Substitutions in a minibinder against a BrnT family toxin

Target, a BrnT family toxin: MGEKIAGFDWDEGNWPKCGKHGVSLDEIEQVLRHMTFRIPDPNPGETRYRTAGRAPDGRIVFIVYTHRERDGYIYLRLISARHMHDKEVRAYEQIEKAMAKPADG

Starting binder: DDDDEYEKGLREFIESFLKKFKKIKSKEAKKGIIELFKFQLDEWYDEVSKKIDDEEVLEKLEKIIKEALKDFRKMIR

Predicted structure:
Amino acid sequence: MGEKIAGFDWDEGNWPKCGKHGVSLDEIEQVLRHMTFRIPDPNPGETRYRTAGRAPDGRIVFIVYTHRERDGYIYLRLISARHMHDKEVRAYEQIEKAMAKPADG
Amino acid sequence: DDDDEYEKGLREFIESFLKKFKKIKSKEAKKGIIELFKFQLDEWYDEVSKKIDDEEVLEKLEKIIKEALKDFRKMIR
Repeated sequence: MGEKIAGFDWDEGNWPKCGKHGVSLDEIEQVLRHMTFRIPDPNPGETRYRTAGRAPDGRIVFIVYTHRERDGYIYLRLISARHMHDKEVRAYEQIEKAMAKPADG
Repeated sequence: DDDDEYEKGLREFIESFLKKFKKIKSKEAKKGIIELFKFQLDEWYDEVSKKIDDEEVLEKLEKIIKEALKDFRKMIR
């Protein structure tokens, strides 16, 4: 598996449509460039992934994305992006806070 | 055939969460992970229930979610 992430796949099929929830293209790209986890999306069909991260303004963005492969390179293609709901934010921050504390100190 | 794919996707989602969950030593972090898991799957199930007519499939998906939550909660006592 020598595939590398070469960039992002944007076209009229996903932008500006995916910006409808108020997350900018720059915020989405920053979250995806710095993602630390991904989980397979449970929906069938095309393989999709879920991830999340903080945007520069400090709000937490939830993202569903997929891969597009061209010439052996992987491009990230946004499916949807939104800020997390309040209940999600509370859970995410609880995880962040707990994970920031070292187990031994 | 398509209905089996919903079950497969759900089980893969759960397995990915379980892998992260097992690595977490903090009870507080585990509680947060369970809440996020529940929120994400409740929303997903609601959307699937609007797309699928097959009540047997929906019952199976719901059972899988409920058992996963039960198992995760047992892991933090």

All structures and outcomes described here were predicted rather than measured, and real binding may differ.

The first variant changed binder phenylalanine 13 to serine, lysine 20 to leucine, isoleucine 24 to leucine and phenylalanine 39 to aspartate, and predicted binding was greatly impaired relative to the start. Phe39 had rested against target His85, Lys87 and Glu88, whereas Asp39 brought a probably repulsive negative charge near Glu88. Ser13 exchanged contact with target Ile39 for a hydrogen bond to the Pro40 backbone, and Leu24 lost target Met99.

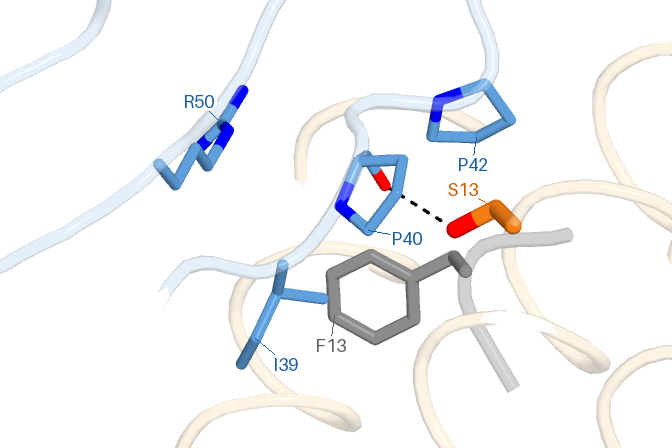
Phenylalanine 13 to serine, with the old side chain gray, the new one orange, and target Ile39, Pro40 and Pro42 blue. Throughout, dashed lines are the polar contacts of just the one model drawn; the text follows the consensus of the predictions, so the two can differ.

With tryptophan 44 to phenylalanine and glutamate 59 to lysine, the binder was expected to associate less readily than the starting design. Phe44 still touched target Pro42 but lacked the ring nitrogen to hydrogen-bond with Asn43, a plausible cost. Binder position 59 lay outside the interface.

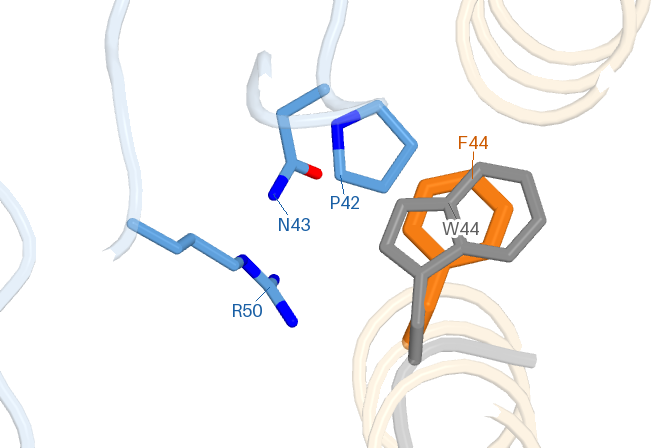
Tryptophan 44 to phenylalanine beside target Pro42 and Asn43.

Judged against the start, glutamate 5 to tyrosine, glutamate 28 to aspartate, glycine 32 to alanine and phenylalanine 39 to tyrosine gave a looser predicted hold. The shorter Asp28 lost both hydrogen bonds to target Gln94. New ones from Tyr5 to the target's Gly45 backbone and from Tyr39 to its His85 apparently did not compensate.

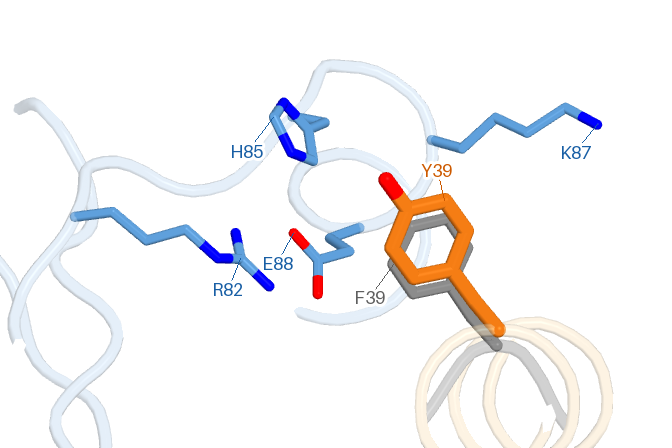
Phenylalanine 39 to tyrosine near target His85, Lys87 and Glu88.

The computed outcome of serine 26 to aspartate, glutamate 28 to lysine, glycine 32 to alanine and phenylalanine 39 to aspartate was a loss in engagement. Asp39 formed a salt bridge with target Lys87 but gave up the ring's broader packing, and Lys28 only grazed target Gln94. The starting design was retained.

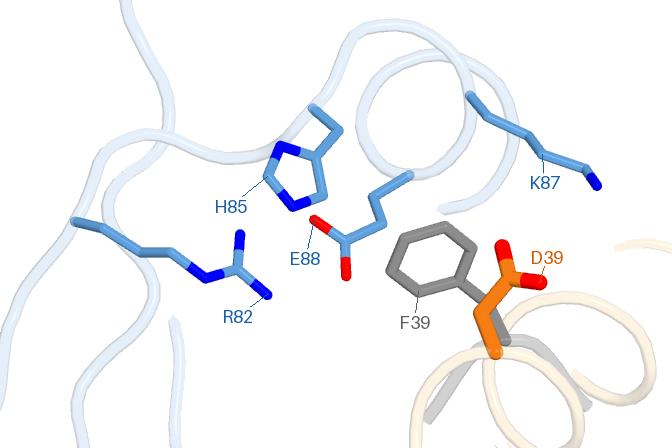
Phenylalanine 39 to aspartate near target His85, Lys87 and Glu88.

Phenylalanine 13 to serine with tryptophan 44 to tyrosine was predicted to make the binder stick less tightly. Ser13 touched target Pro40 instead of Ile39 and Pro42, and Tyr44 lost the hydrogen bond to target Asn43. The binder shifted, perhaps because two rings bearing on Pro42 had changed together.

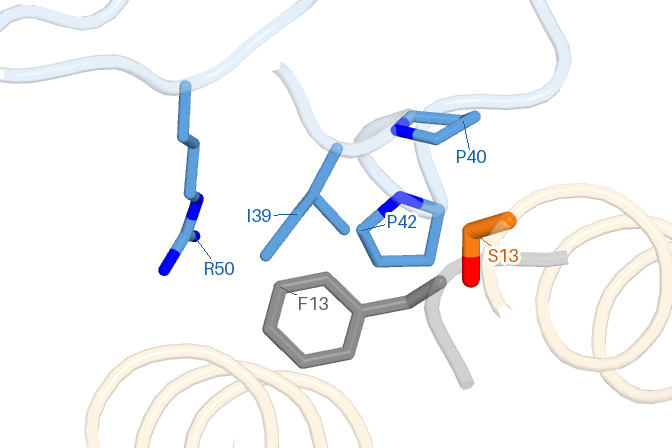
Phenylalanine 13 to serine beside target Ile39, Pro40 and Pro42.

Modelling phenylalanine 13 to tyrosine with glutamate 28 to tyrosine indicated essentially unaltered binding. Tyr13 preserved the aromatic packing against target Ile39 and Pro42, and Tyr28 kept its backbone hydrogen bond to target Gln94. The start remained the best design so far.

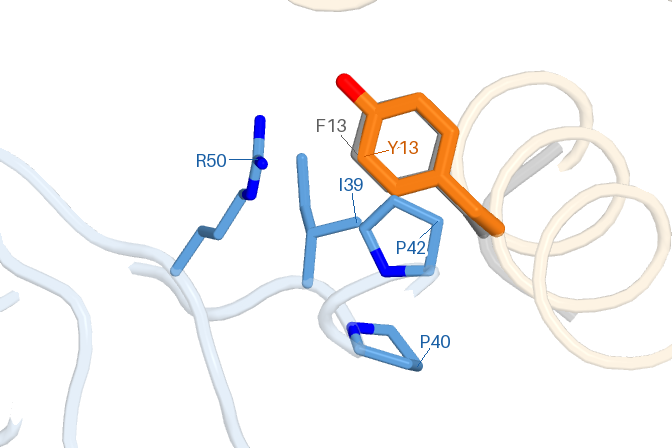
Phenylalanine 13 to tyrosine beside target Ile39 and Pro42.

A variant combining glycine 9 to lysine, phenylalanine 17 to tyrosine, glutamate 28 to lysine and aspartate 46 to lysine was expected to associate more readily, and became the best design so far. Gly9 had scarcely reached target Pro42, while the long Lys9 side chain lay along Pro42, Asn43 and Pro44. This coverage may have helped, although no substitution was isolated. Tyr17 stayed on target Ile39, Lys28 touched target Gln94 without hydrogen bonds, and Lys46 made no steady contact.

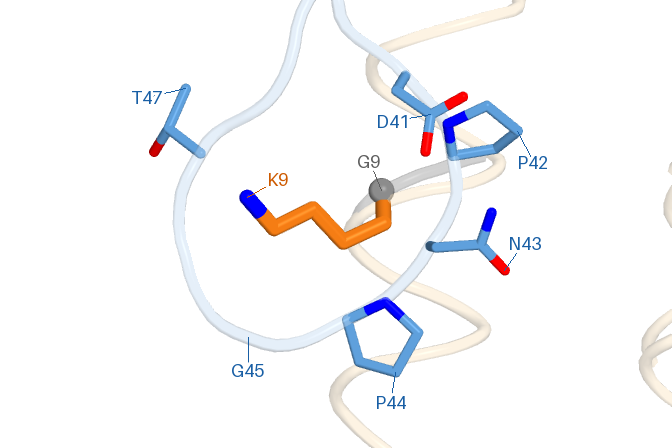
Glycine 9 to lysine alongside target Pro42, Asn43 and Pro44.

Against that design, phenylalanine 13 to serine, isoleucine 24 to leucine, glutamine 40 to proline and glutamate 56 to lysine gave a far looser modelled hold. Binder Gln40 had hydrogen-bonded to target Arg50 and Glu88. Proline kept a backbone bond to Arg50 but lost Glu88, and may have strained the binder's second helix. Leu24 hardly reached target Met99.

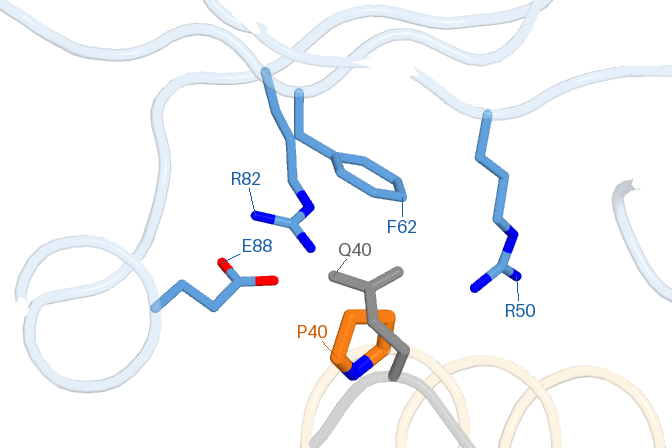
Glutamine 40 to proline near target Arg50, Phe62 and Glu88.

For isoleucine 24 to proline, glycine 32 to alanine, isoleucine 33 to leucine and glutamate 43 to phenylalanine, the predicted outcome was a large loss in engagement. Previously, binder Ile24 and Ile33 had met target Met99 and Ile95, and Glu43 had formed a salt bridge with target Arg82, which phenylalanine cannot do. The variant could not be placed reliably, leaving the cause uncertain.

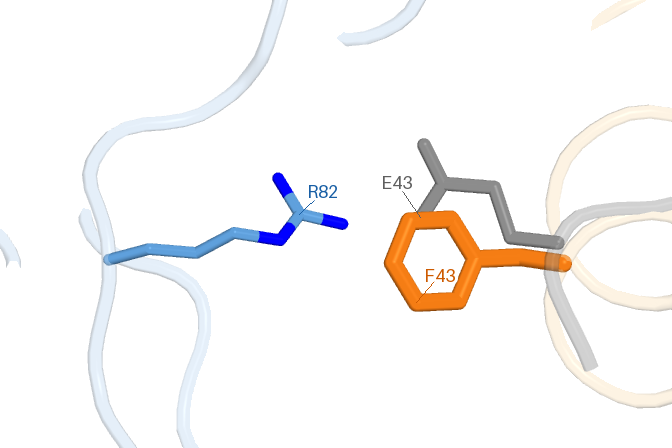
Glutamate 43 to phenylalanine near target Arg82, with the variant overlaid on the earlier pose.

Together, glutamate 5 to lysine, lysine 9 to alanine, leucine 10 to valine and glutamine 40 to lysine were predicted to make the binder stick far less tightly. No dependable bound arrangement emerged. Lys40 would bring a positive charge toward target Arg50, previously a partner of the neutral Gln40, but repulsion was only one possible explanation.

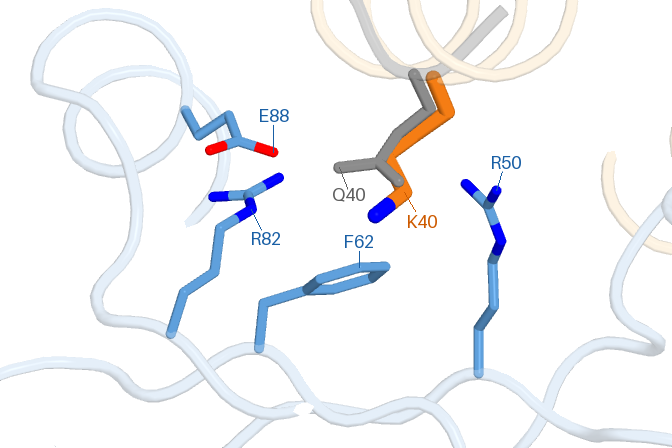
Glutamine 40 to lysine near target Arg50 and Glu88, with the variant overlaid on the earlier pose.

For phenylalanine 13 to serine with lysine 28 to alanine, the model indicated improved binding, and both were carried forward. Ser13 gave up target Ile39 but hydrogen-bonded to the Pro40 backbone, and Ala28 restored the backbone bond to target Gln94. Binder Leu10, Ala29 and Leu36 gained contacts with target Pro42, Met99 and Met84, respectively, although Gln40 lost its bond to target Arg50. The earlier losses involving Ser13 may therefore have reflected the accompanying residues.

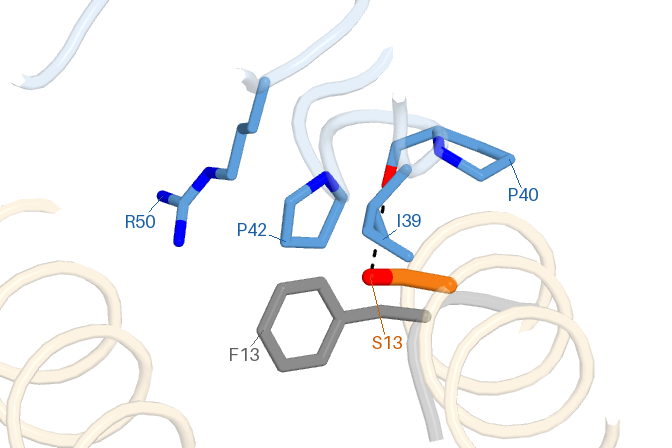
Phenylalanine 13 to serine beside target Ile39, Pro40 and Pro42.

With glutamate 5 to leucine, leucine 10 to methionine, serine 13 to aspartate and leucine 41 to isoleucine, the binder was expected to associate much less readily than the best design so far. Asp13 lost the bond to the target's Pro40 backbone, probably because a carboxylate cannot donate a hydrogen bond as serine does. Binder Ser16 also lost target Pro40, and Lys20 lost target Arg38 and Ile39.

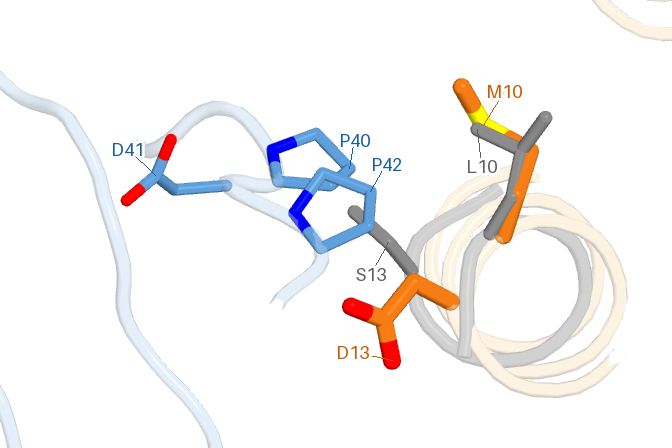
Serine 13 to aspartate and leucine 10 to methionine near target Pro40 and Pro42, with the old binder overlaid on the new pose.

Compared with the best design so far, aspartate 1 to serine with tryptophan 44 to phenylalanine had a much looser predicted hold. Position 1 made no steady target contact, while Phe44 again lacked the hydrogen bond to target Asn43. The repetition suggested that a ring alone was insufficient here.

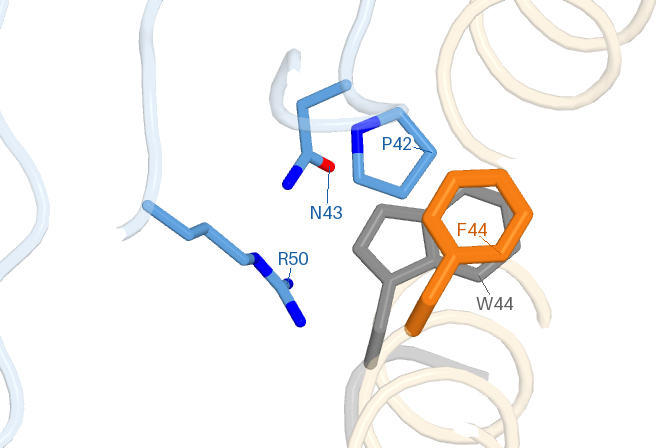
Tryptophan 44 to phenylalanine beside target Pro42 and Asn43.

The computed result of lysine 9 to alanine, serine 13 to phenylalanine, serine 16 to glycine and isoleucine 33 to valine was a large loss in engagement. Ala9 and Val33 kept their partners, and Phe13 regained target Ile39. However, the contacts both serines had made with target Pro40 disappeared, as did the Trp44 bond to target Asn43, which together may explain the decline.

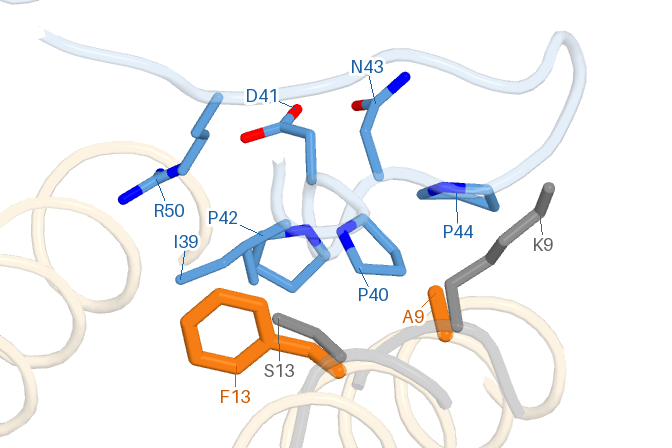
Lysine 9 to alanine and serine 13 to phenylalanine along target Ile39 through Pro44.

Lysine 9 to alanine, isoleucine 33 to valine, phenylalanine 39 to tyrosine and glutamine 40 to phenylalanine were predicted to make the binder stick much less tightly. Phe40 touched more target residues, including Phe37, Ile39 and Arg50, but lost glutamine's hydrogen bond to Glu88, and Val33 nearly lost target Ile95. Although Tyr39 bonded to target Arg82 and Glu88, the added bulk may have suited this partly charged surface poorly.

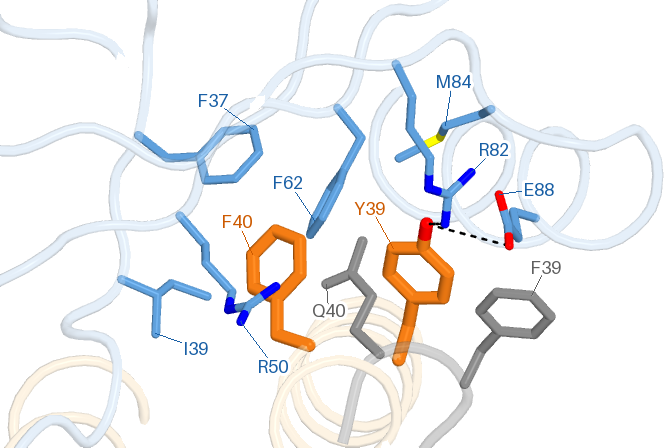
Glutamine 40 to phenylalanine and phenylalanine 39 to tyrosine among target Arg50, Phe62, Arg82 and Glu88.

Modelling alanine 29 to leucine with lysine 31 to arginine indicated severely impaired binding. Leu29 reached target Ile95 and Ala98 as well as the original partner, Met99, while Arg31 made no steady contact. Binder Ala28 lost its backbone bond to target Gln94, suggesting that leucine crowded the meeting of the two helices.

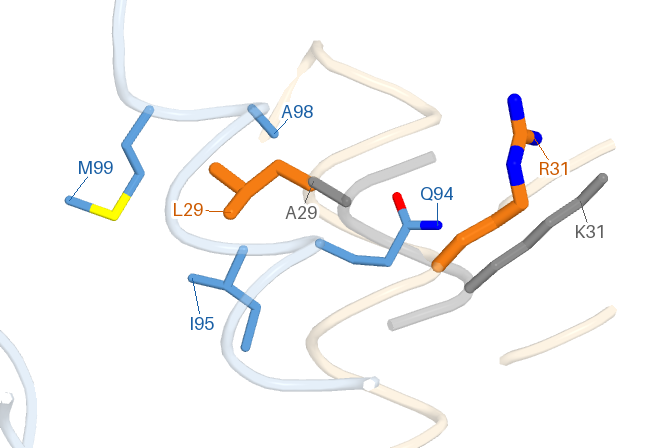
Alanine 29 to leucine and lysine 31 to arginine near target Gln94, Ile95, Ala98 and Met99.

With phenylalanine 39 to histidine and tryptophan 44 to valine, the binder was expected to associate far less readily. The original rings had covered target His85, Lys87, Glu88 and Pro42, and smaller side chains plausibly weakened both patches. The placement was too uncertain to assign new contacts.

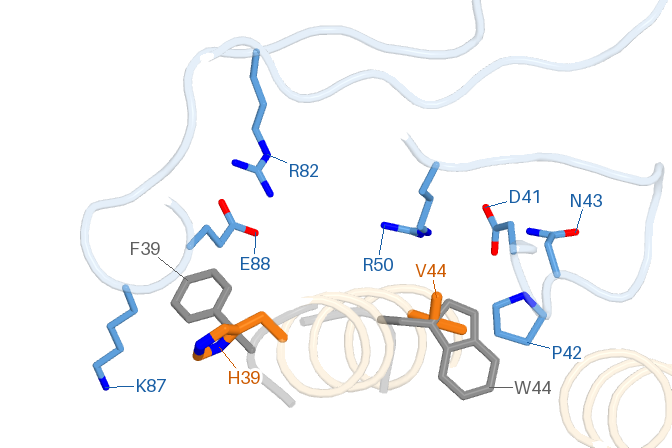
Phenylalanine 39 to histidine and tryptophan 44 to valine with target Pro42, Asn43, Lys87 and Glu88.

The best design overall carried glycine 9 to lysine, phenylalanine 13 to serine, phenylalanine 17 to tyrosine, glutamate 28 to alanine and aspartate 46 to lysine. Its interface was confidently modelled, and its predicted binding was far better than at the start.

Final binder: DDDDEYEKKLRESIESYLKKFKKIKSKAAKKGIIELFKFQLDEWYKEVSKKIDDEEVLEKLEKIIKEALKDFRKMIR

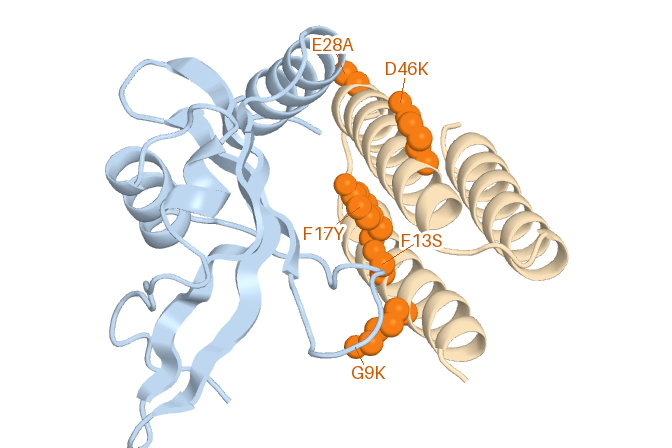
The final complex, with the target pale blue, the binder pale orange and side chains differing from the start as orange spheres.

Because substitutions always came in groups, individual preferences remained inferences. Along the target loop from Arg38 to Pro44, the predictions favored a binder with a long side chain at position 9, a small hydrogen-bond donor at 13, and tryptophan at 44 for both packing and hydrogen bonding, supported by Ser16, Tyr17 and Lys20. Around target Glu88, they favored phenylalanine at binder position 39 and a neutral, polar glutamine at 40. Against target Gln94, Ile95 and Met99, they favored compact alanines at binder positions 28 and 29 and hydrophobic isoleucines at 24 and 33. They disfavored variants with aspartate at 13 or 39, leucine at 24 or 29, proline, lysine or phenylalanine at 40, or any tested replacement of Trp44, and additional contacts alone did not ensure better predicted binding.